Q: The target is an ABC transporter substrate-binding protein from the Bacteroidota/Chlorobiota group.

Target sequence: MLYQNLYTRLLTLTLLTVMFTSPFLVPSAQAQETEADLMAMLEQRDKDIKQRLGGSGELPDAEKEELKAVVNDMIDFAAMGEAALGTHWDGLSEEQQTDFVQVFGDIVRHQSLSDVDIYRASVSYDAVDMDGNQAWVTTTTIYKEVPAKVEYDFLLKGGIWRARDIVLDDVSTVGGYSRSFQSVIRKRGFDALMNSLNKRLARTRS

Starting minibinder: DDDDDEEEEEILEEFRKLFRIFRKKASKKNGGHNPFFIIFMYIIFQDFYEFVKDIYPDDIELLKELEELLEELKELMKR

A model of the two together, with the target as the first chain:
Amino acid sequence: MLYQNLYTRLLTLTLLTVMFTSPFLVPSAQAQETEADLMAMLEQRDKDIKQRLGGSGELPDAEKEELKAVVNDMIDFAAMGEAALGTHWDGLSEEQQTDFVQVFGDIVRHQSLSDVDIYRASVSYDAVDMDGNQAWVTTTTIYKEVPAKVEYDFLLKGGIWRARDIVLDDVSTVGGYSRSFQSVIRKRGFDALMNSLNKRLARTRS
Amino acid sequence: DDDDDEEEEEILEEFRKLFRIFRKKASKKNGGHNPFFIIFMYIIFQDFYEFVKDIYPDDIELLKELEELLEELKELMKR
């Protein structure tokens, strides 16, 4: 009885970044675009996360990296980065777009690292609003009895649903990055943004 | 230029709105204890702090305000 309530959840983490690890189990696009297919994918990801967490406590670094990869696979960093640049995106060359997405993705992936205990939070799915290859998913995440509303802007690409944006209590991840990125481009240009992002990445790796 | 100053102020006002939202939720038992909200706010404000260091390095008052906020968020994340 209580177990059934636990099956309705899980995208718990707003800090997550993604390495590509998805299997190439890609059914026909039409057959996999339904709400049921999205929910099945979300439940599979929850199952993978819980299995990797194990019983309790800290994880060895190698297991943390594997968990991070599973969690990060749920994010479409290219779509998130494009959204963060807003109207400036179309003015970039393909090379600039590729370089930006790589550096942006690396920064966001690094930020997802440290507290695995938050992946143990319970999640309930409050609403799913399907619109073709896009879905808006609303959840309530509860950790230590404190609720937070977490919303996901999912895109279907290549038979796989990944989040373009994660919104926690009405604060958007894309919105947060967009404010600073677009201001830097307007004031100093794209190369200045890339220089700033590369400096941040270098500080993070050292 | 006047346009640059006005743009900076608009951006700062958006982040001040986020700061007020954080303070309101942090002072409430229900909102201030959610670690996801605290970590999420840390990431957004860390990004803004890095932006201010690179683009508005002379705004010493804002840099100090952001440093204090980030330290507060770090302490809350330890709980």

All structures and outcomes here are computed predictions about the binding interface, not measurements.

Binder E7 bonds to target S183 and R186, while binder I11 and I43 touch target S183 and Q111, respectively. Is E7D+I11L+I43N predicted to be good or bad for binding?

A: Neither, so the starting design remains the current lead. The pose shifts: D7 keeps the salt bridge to target R186, L11 spreads across target R179, S180 and S183, and N43 only grazes target Q111.

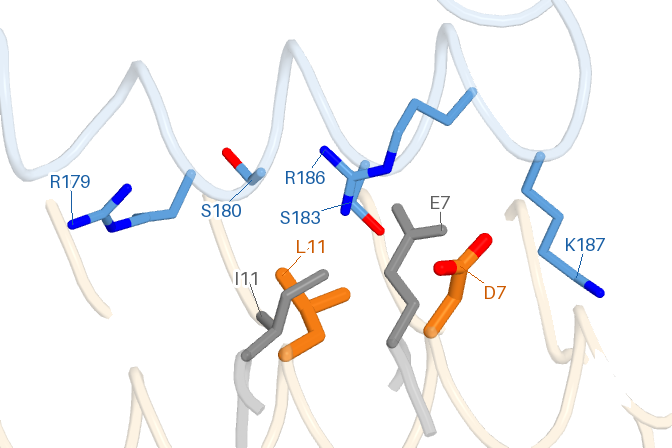
E7D+I11L near target R179, S183 and R186, with old side chains gray, new ones orange and target residues blue. Dashes in these pictures mark polar contacts in a single prediction; a bond that most other predictions lack is treated as absent in the text.

Q: Binder E14 rests against target R179, and binder M41 against target V171. Should we expect E14K+M41F to be a downgrade?

A: Yes, a downgrade, with no reliable placement of the binder. Lysine may repel target R179, but either substitution could be responsible.

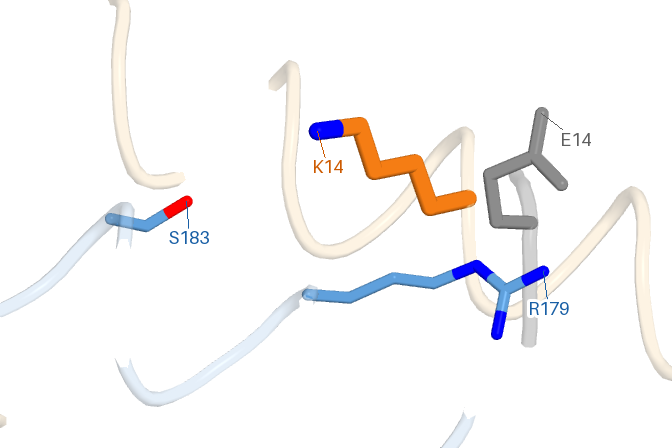
E14K beside target R179 and S183.

Q: Binder loop residue N34 hydrogen-bonds to the backbone of target V146 and P147. Which prediction fits N34H: better, worse or tie?

A: Tie, so it is set aside. Histidine bonds to the target's T141 backbone instead and lies against V146, P147 and A148, perhaps an even trade.

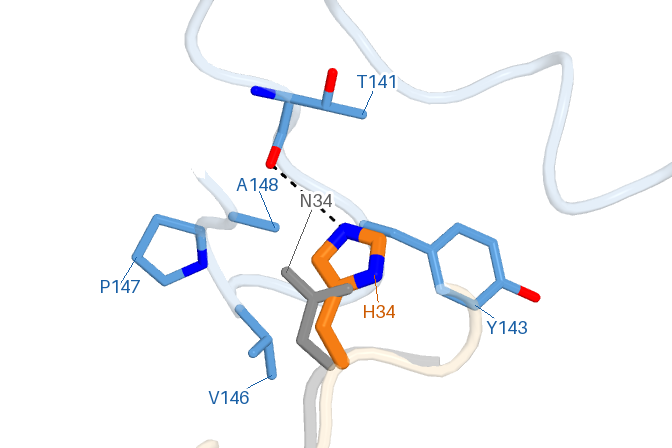
N34H among target T141, V146, P147 and A148.

Q: Binder I11 touches target S183, and binder M41 target V171. Does I11L+M41F weaken predicted binding?

A: Yes. L11 moves to target R179 and F41 stays on target V171, but the pose shifts and binder E7 loses its hydrogen bond. Both mutants containing M41F fare worse, hinting that the ring fits poorly, though neither isolates it.

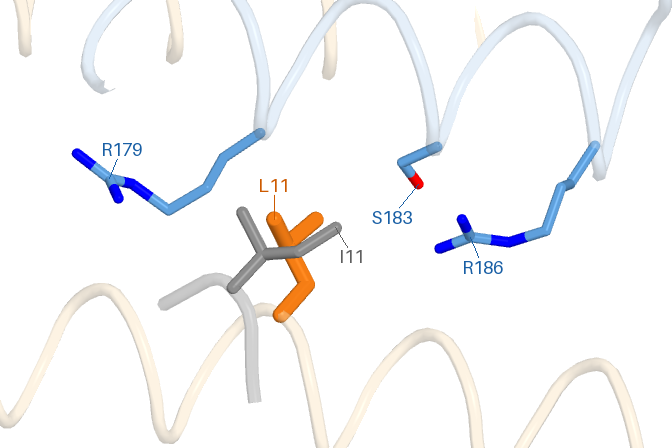
I11L near target R179, S183 and R186.

Q: Binder E50 lies against target R200 and forms a salt bridge with target R203. Is E50Q good or bad for modelled binding?

A: Bad, and the binder's position becomes uncertain. Glutamine removes a negative charge beside two arginines, though that alone does not establish the cause.

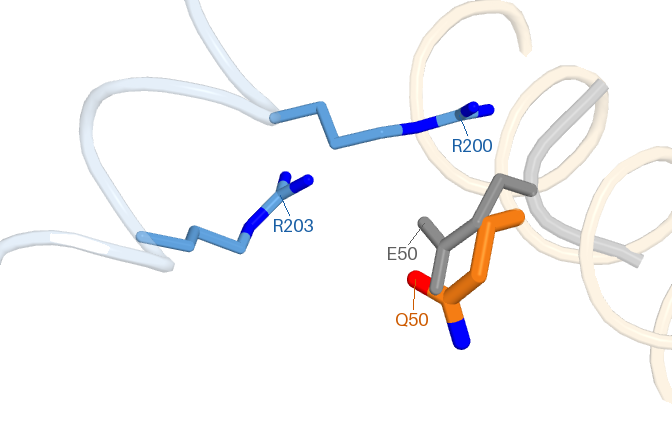
E50Q beside target R200 and R203.

Q: Binder E7 and E50 pair with target R186 and R203, respectively. Is E7S+E50P a predicted downgrade from the current lead?

A: Yes, and no dependable pose emerges. Two charges disappear, and proline may disrupt the binder's second helix, but these effects cannot be separated.

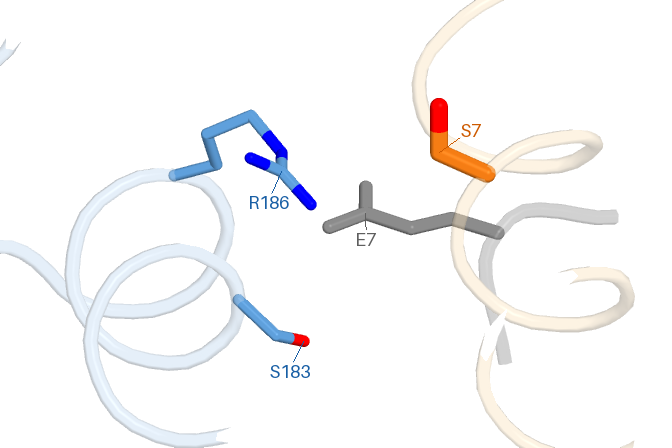
E7S, laid onto the earlier design's pose, near target S183 and R186.

Q: Binder F15, in the first helix, only brushes target G176 and R179. Is F15E predicted to be better, worse or a tie?

A: Worse, with no trustworthy placement. Such faint contacts do not explain this; a charge may disturb a hydrophobic spot that supports the binder's fold.

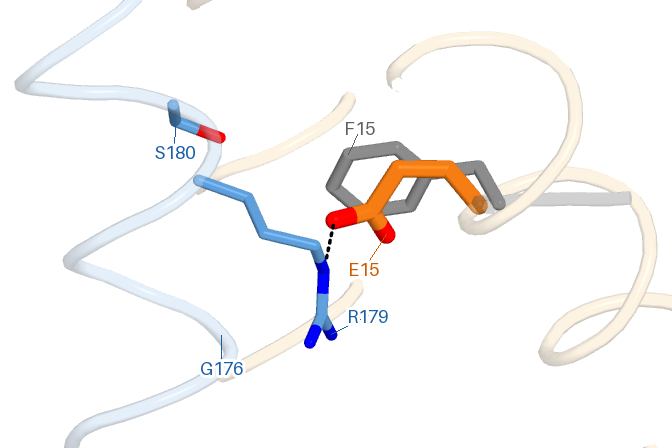
F15E near target G176, R179 and S180.

Q: Binder E50 meets target R200 and R203, binder F51 covers target S180 and V184, and binder R79 makes a backbone hydrogen bond with target K144. Does E50D+F51L+R79I weaken computed binding?

A: No, it is about unchanged, and the current lead stays. L51 adds target F181 and L193, while D50 keeps only faint contacts and I79 has no steady partner. Gains and losses may cancel.

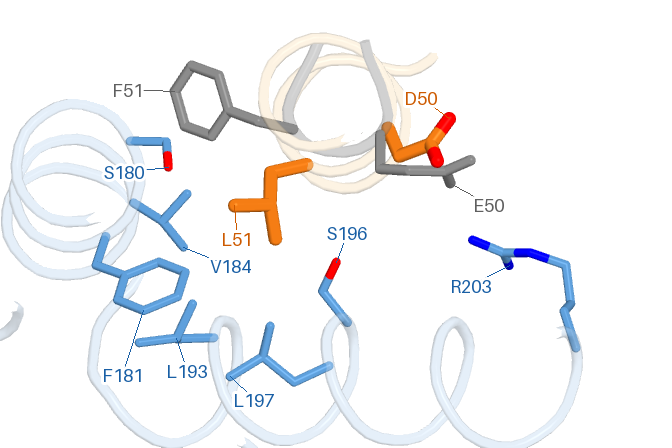
E50D+F51L near target F181, V184, L193 and R203.

Q: Binder H33 skims target V146, and binder N34 bonds to the backbone there. How would you tag the prediction for H33L+N34H: better, worse or tie?

A: Better, and this mutant becomes the current lead. H34 nestles against target T141, Y143, V146, P147 and A148, while L33 still only skims the target. Since N34H alone ties, leucine appears to contribute, perhaps by changing how the loop seats the ring.

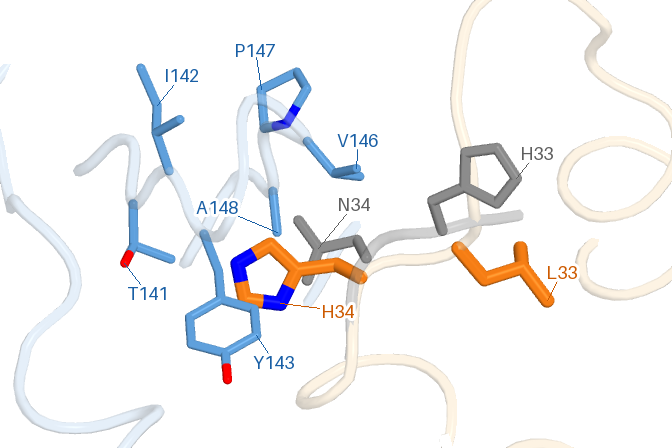
H33L+N34H beside target T141, Y143 and V146.

Q: Binder E14 pairs with target R179, and binder F37 leans on target L168 and D169. Good or bad for predicted binding: E14G+F37S?

A: Bad. S37 hydrogen-bonds to target D169 but leaves target L168, and G14 loses the salt bridge. Lost packing, lost charge and glycine's flexibility in a helix could all contribute.

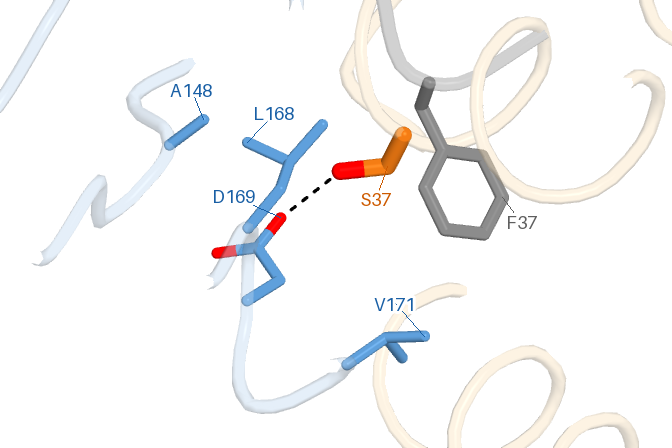
F37S near target L168 and D169.

Q: Binder D1 has no lasting target contact, while binder F36 touches target I118, T141 and L168. Should D1S+F36L count as a predicted downgrade?

A: No, an upgrade, and both substitutions carry forward. L36 retains target I118 and L168, and S1 remains unengaged. The smaller leucine plausibly fits this hydrophobic patch better, although its effect is not isolated.

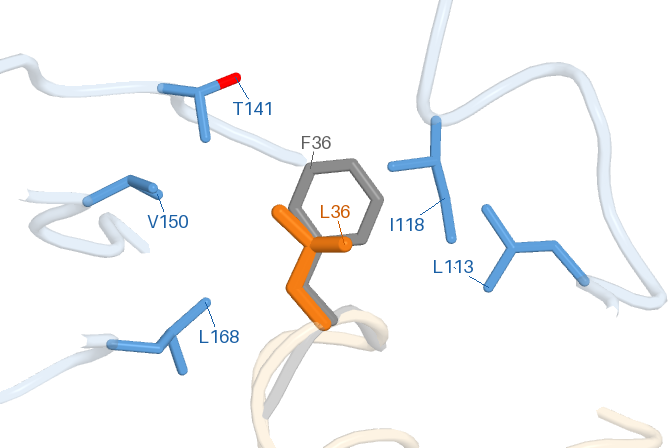
F36L among target I118, T141 and L168.

Q: Binder F37 still sits against target L168 and D169. Is the prediction for F37N better, worse or tie?

A: Far worse. N37 touches both residues and hydrogen-bonds to target D169, but the pose shifts, costing contacts such as binder E14's salt bridge. As with serine, a small polar group seems a poor replacement for a ring that may steady the interface.

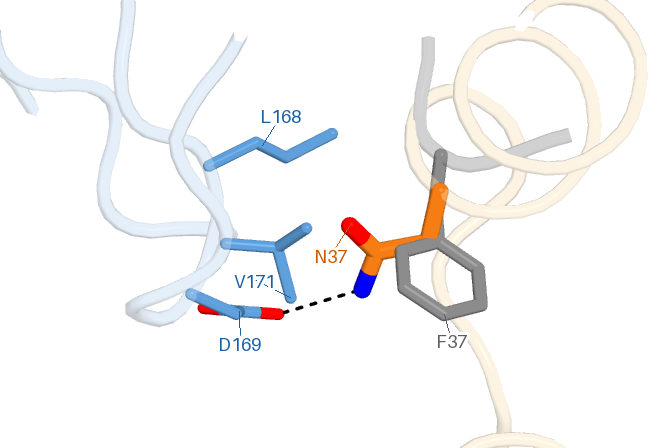
F37N beside target L168, D169 and V171.

Q: Binder K53 sits near the like-charged target R203. Is K53E expected to make a weaker binder?

A: No, predicted binding is essentially unchanged, so K53 stays. Glutamate finds no steady target partner, suggesting that the apparent repulsion costs little.

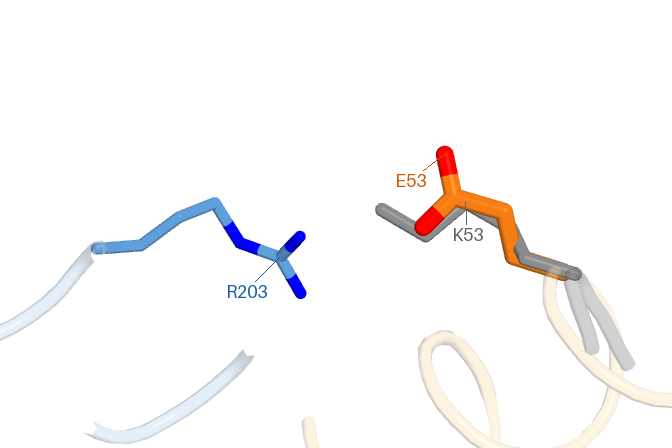
K53E near target R203.

Q: In the current lead, binder F15 has no consistent target contact. Is F15M good or bad for computed binding?

A: Neither, and it is not kept. Methionine lightly brushes target R179. Its tolerance, unlike glutamate's, fits a preference for a hydrophobic residue here.

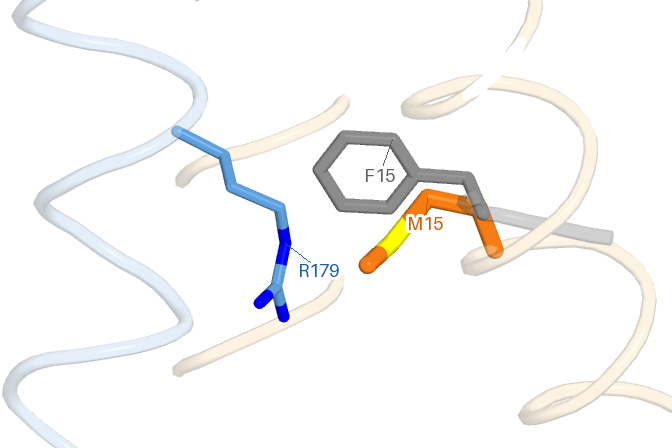
F15M beside target R179.

Q: Binder E50 still contacts target R200 and R203. Would E50M be a predicted downgrade?

A: No, a lateral move, so E50 stays. Methionine hardly reaches either arginine, while binder D54 gains a salt bridge to target K199, possibly compensating. The charge at 50 thus seems dispensable in this lead, leaving the earlier E50Q result without a clear explanation.

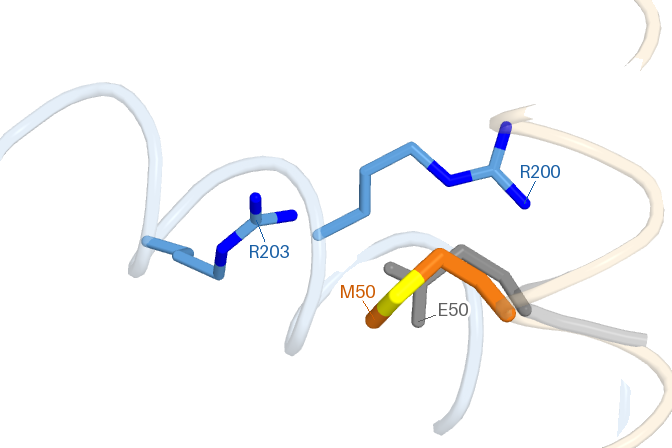
E50M near target R200 and R203.

Q: Binder I43, in the second helix, rests on target Q111. Better, worse or tie for I43N alone, as modelled?

A: Better, and it joins the current lead. N43 gains a backbone hydrogen bond with target R200, and an amide may suit these polar surroundings. The earlier tie involving I43N comes with different companions, so context may matter.

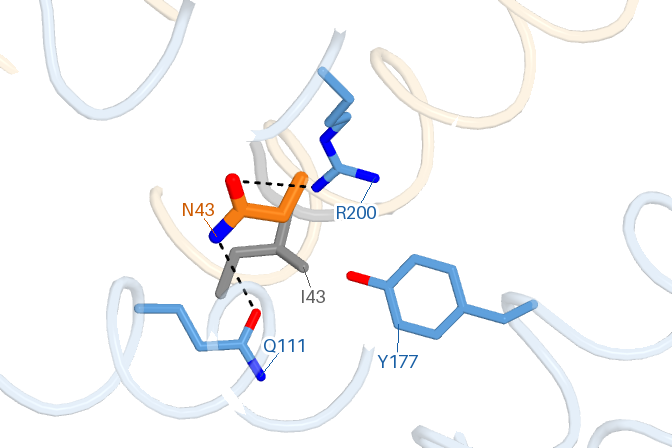
I43N among target Q111, Y177 and R200.

Q: Binder E7 bonds to target S183, R186 and K187. Binder D47 touches target Y177 and bonds to target S180 and R200, while binder E65 has no stable target contact. Does E7K+D47V+E65M weaken predicted binding?

A: No, predicted binding is stronger, and all three are kept. V47 settles against target I107, Y177 and R200, and binder I44 gains target Y177. K7 only grazes target S183, binder E10 takes over the pairing with target R186, and M65 stays unengaged. Hydrophobic packing by valine is a plausible cause, but no mutant isolates it.

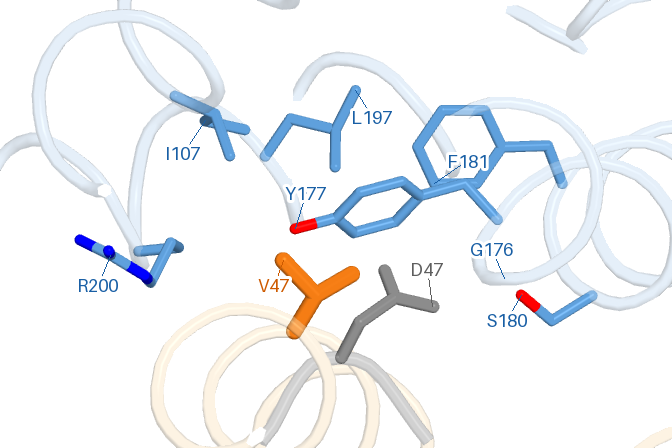
D47V among target I107, Y177, S180 and R200.

Q: Which design is best overall?

A: The one carrying D1S+E7K+H33L+N34H+F36L+I43N+D47V+E65M, which is predicted to be far better than the start and has a confidently modelled interface.

Its sequence: SDDDDEKEEEILEEFRKLFRIFRKKASKKNGGLHPLFIIFMYNIFQVFYEFVKDIYPDDIELLKMLEELLEELKELMKR

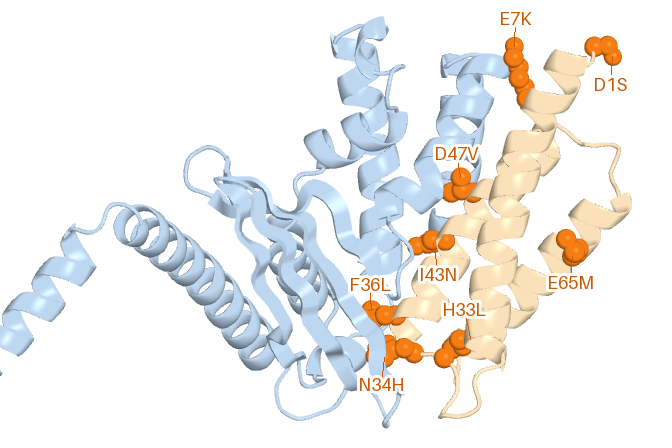
The final complex, with the target pale blue, the binder pale orange and side chains that differ from the start as orange spheres.

Q: What does this target want from a binder?

A: The predictions favor a largely hydrophobic face on the second helix. Binder L36, F37, F40 and M41 cover the patch around target I118, L168 and V171, while binder I44, V47 and F51 cover the region around target I107, Y177, F181 and V184. Within that face, they favor a ring at 37, a polar amide at 43, and probably aliphatic side chains at 36 and 47. In the loop, histidine at 34 is favored together with leucine at 33.

Acidic binder residues E8, E10, E14, E50 and D54 meet the target's lysines and arginines, though reversing the charge at binder position 53 brings no clear gain. The predictions argue against small polar residues at 37, glutamate at 15 and glutamine at 50. Less certainly, because they appear only in combinations, they also disfavor phenylalanine at 41, proline at 50, and lysine or glycine at 14.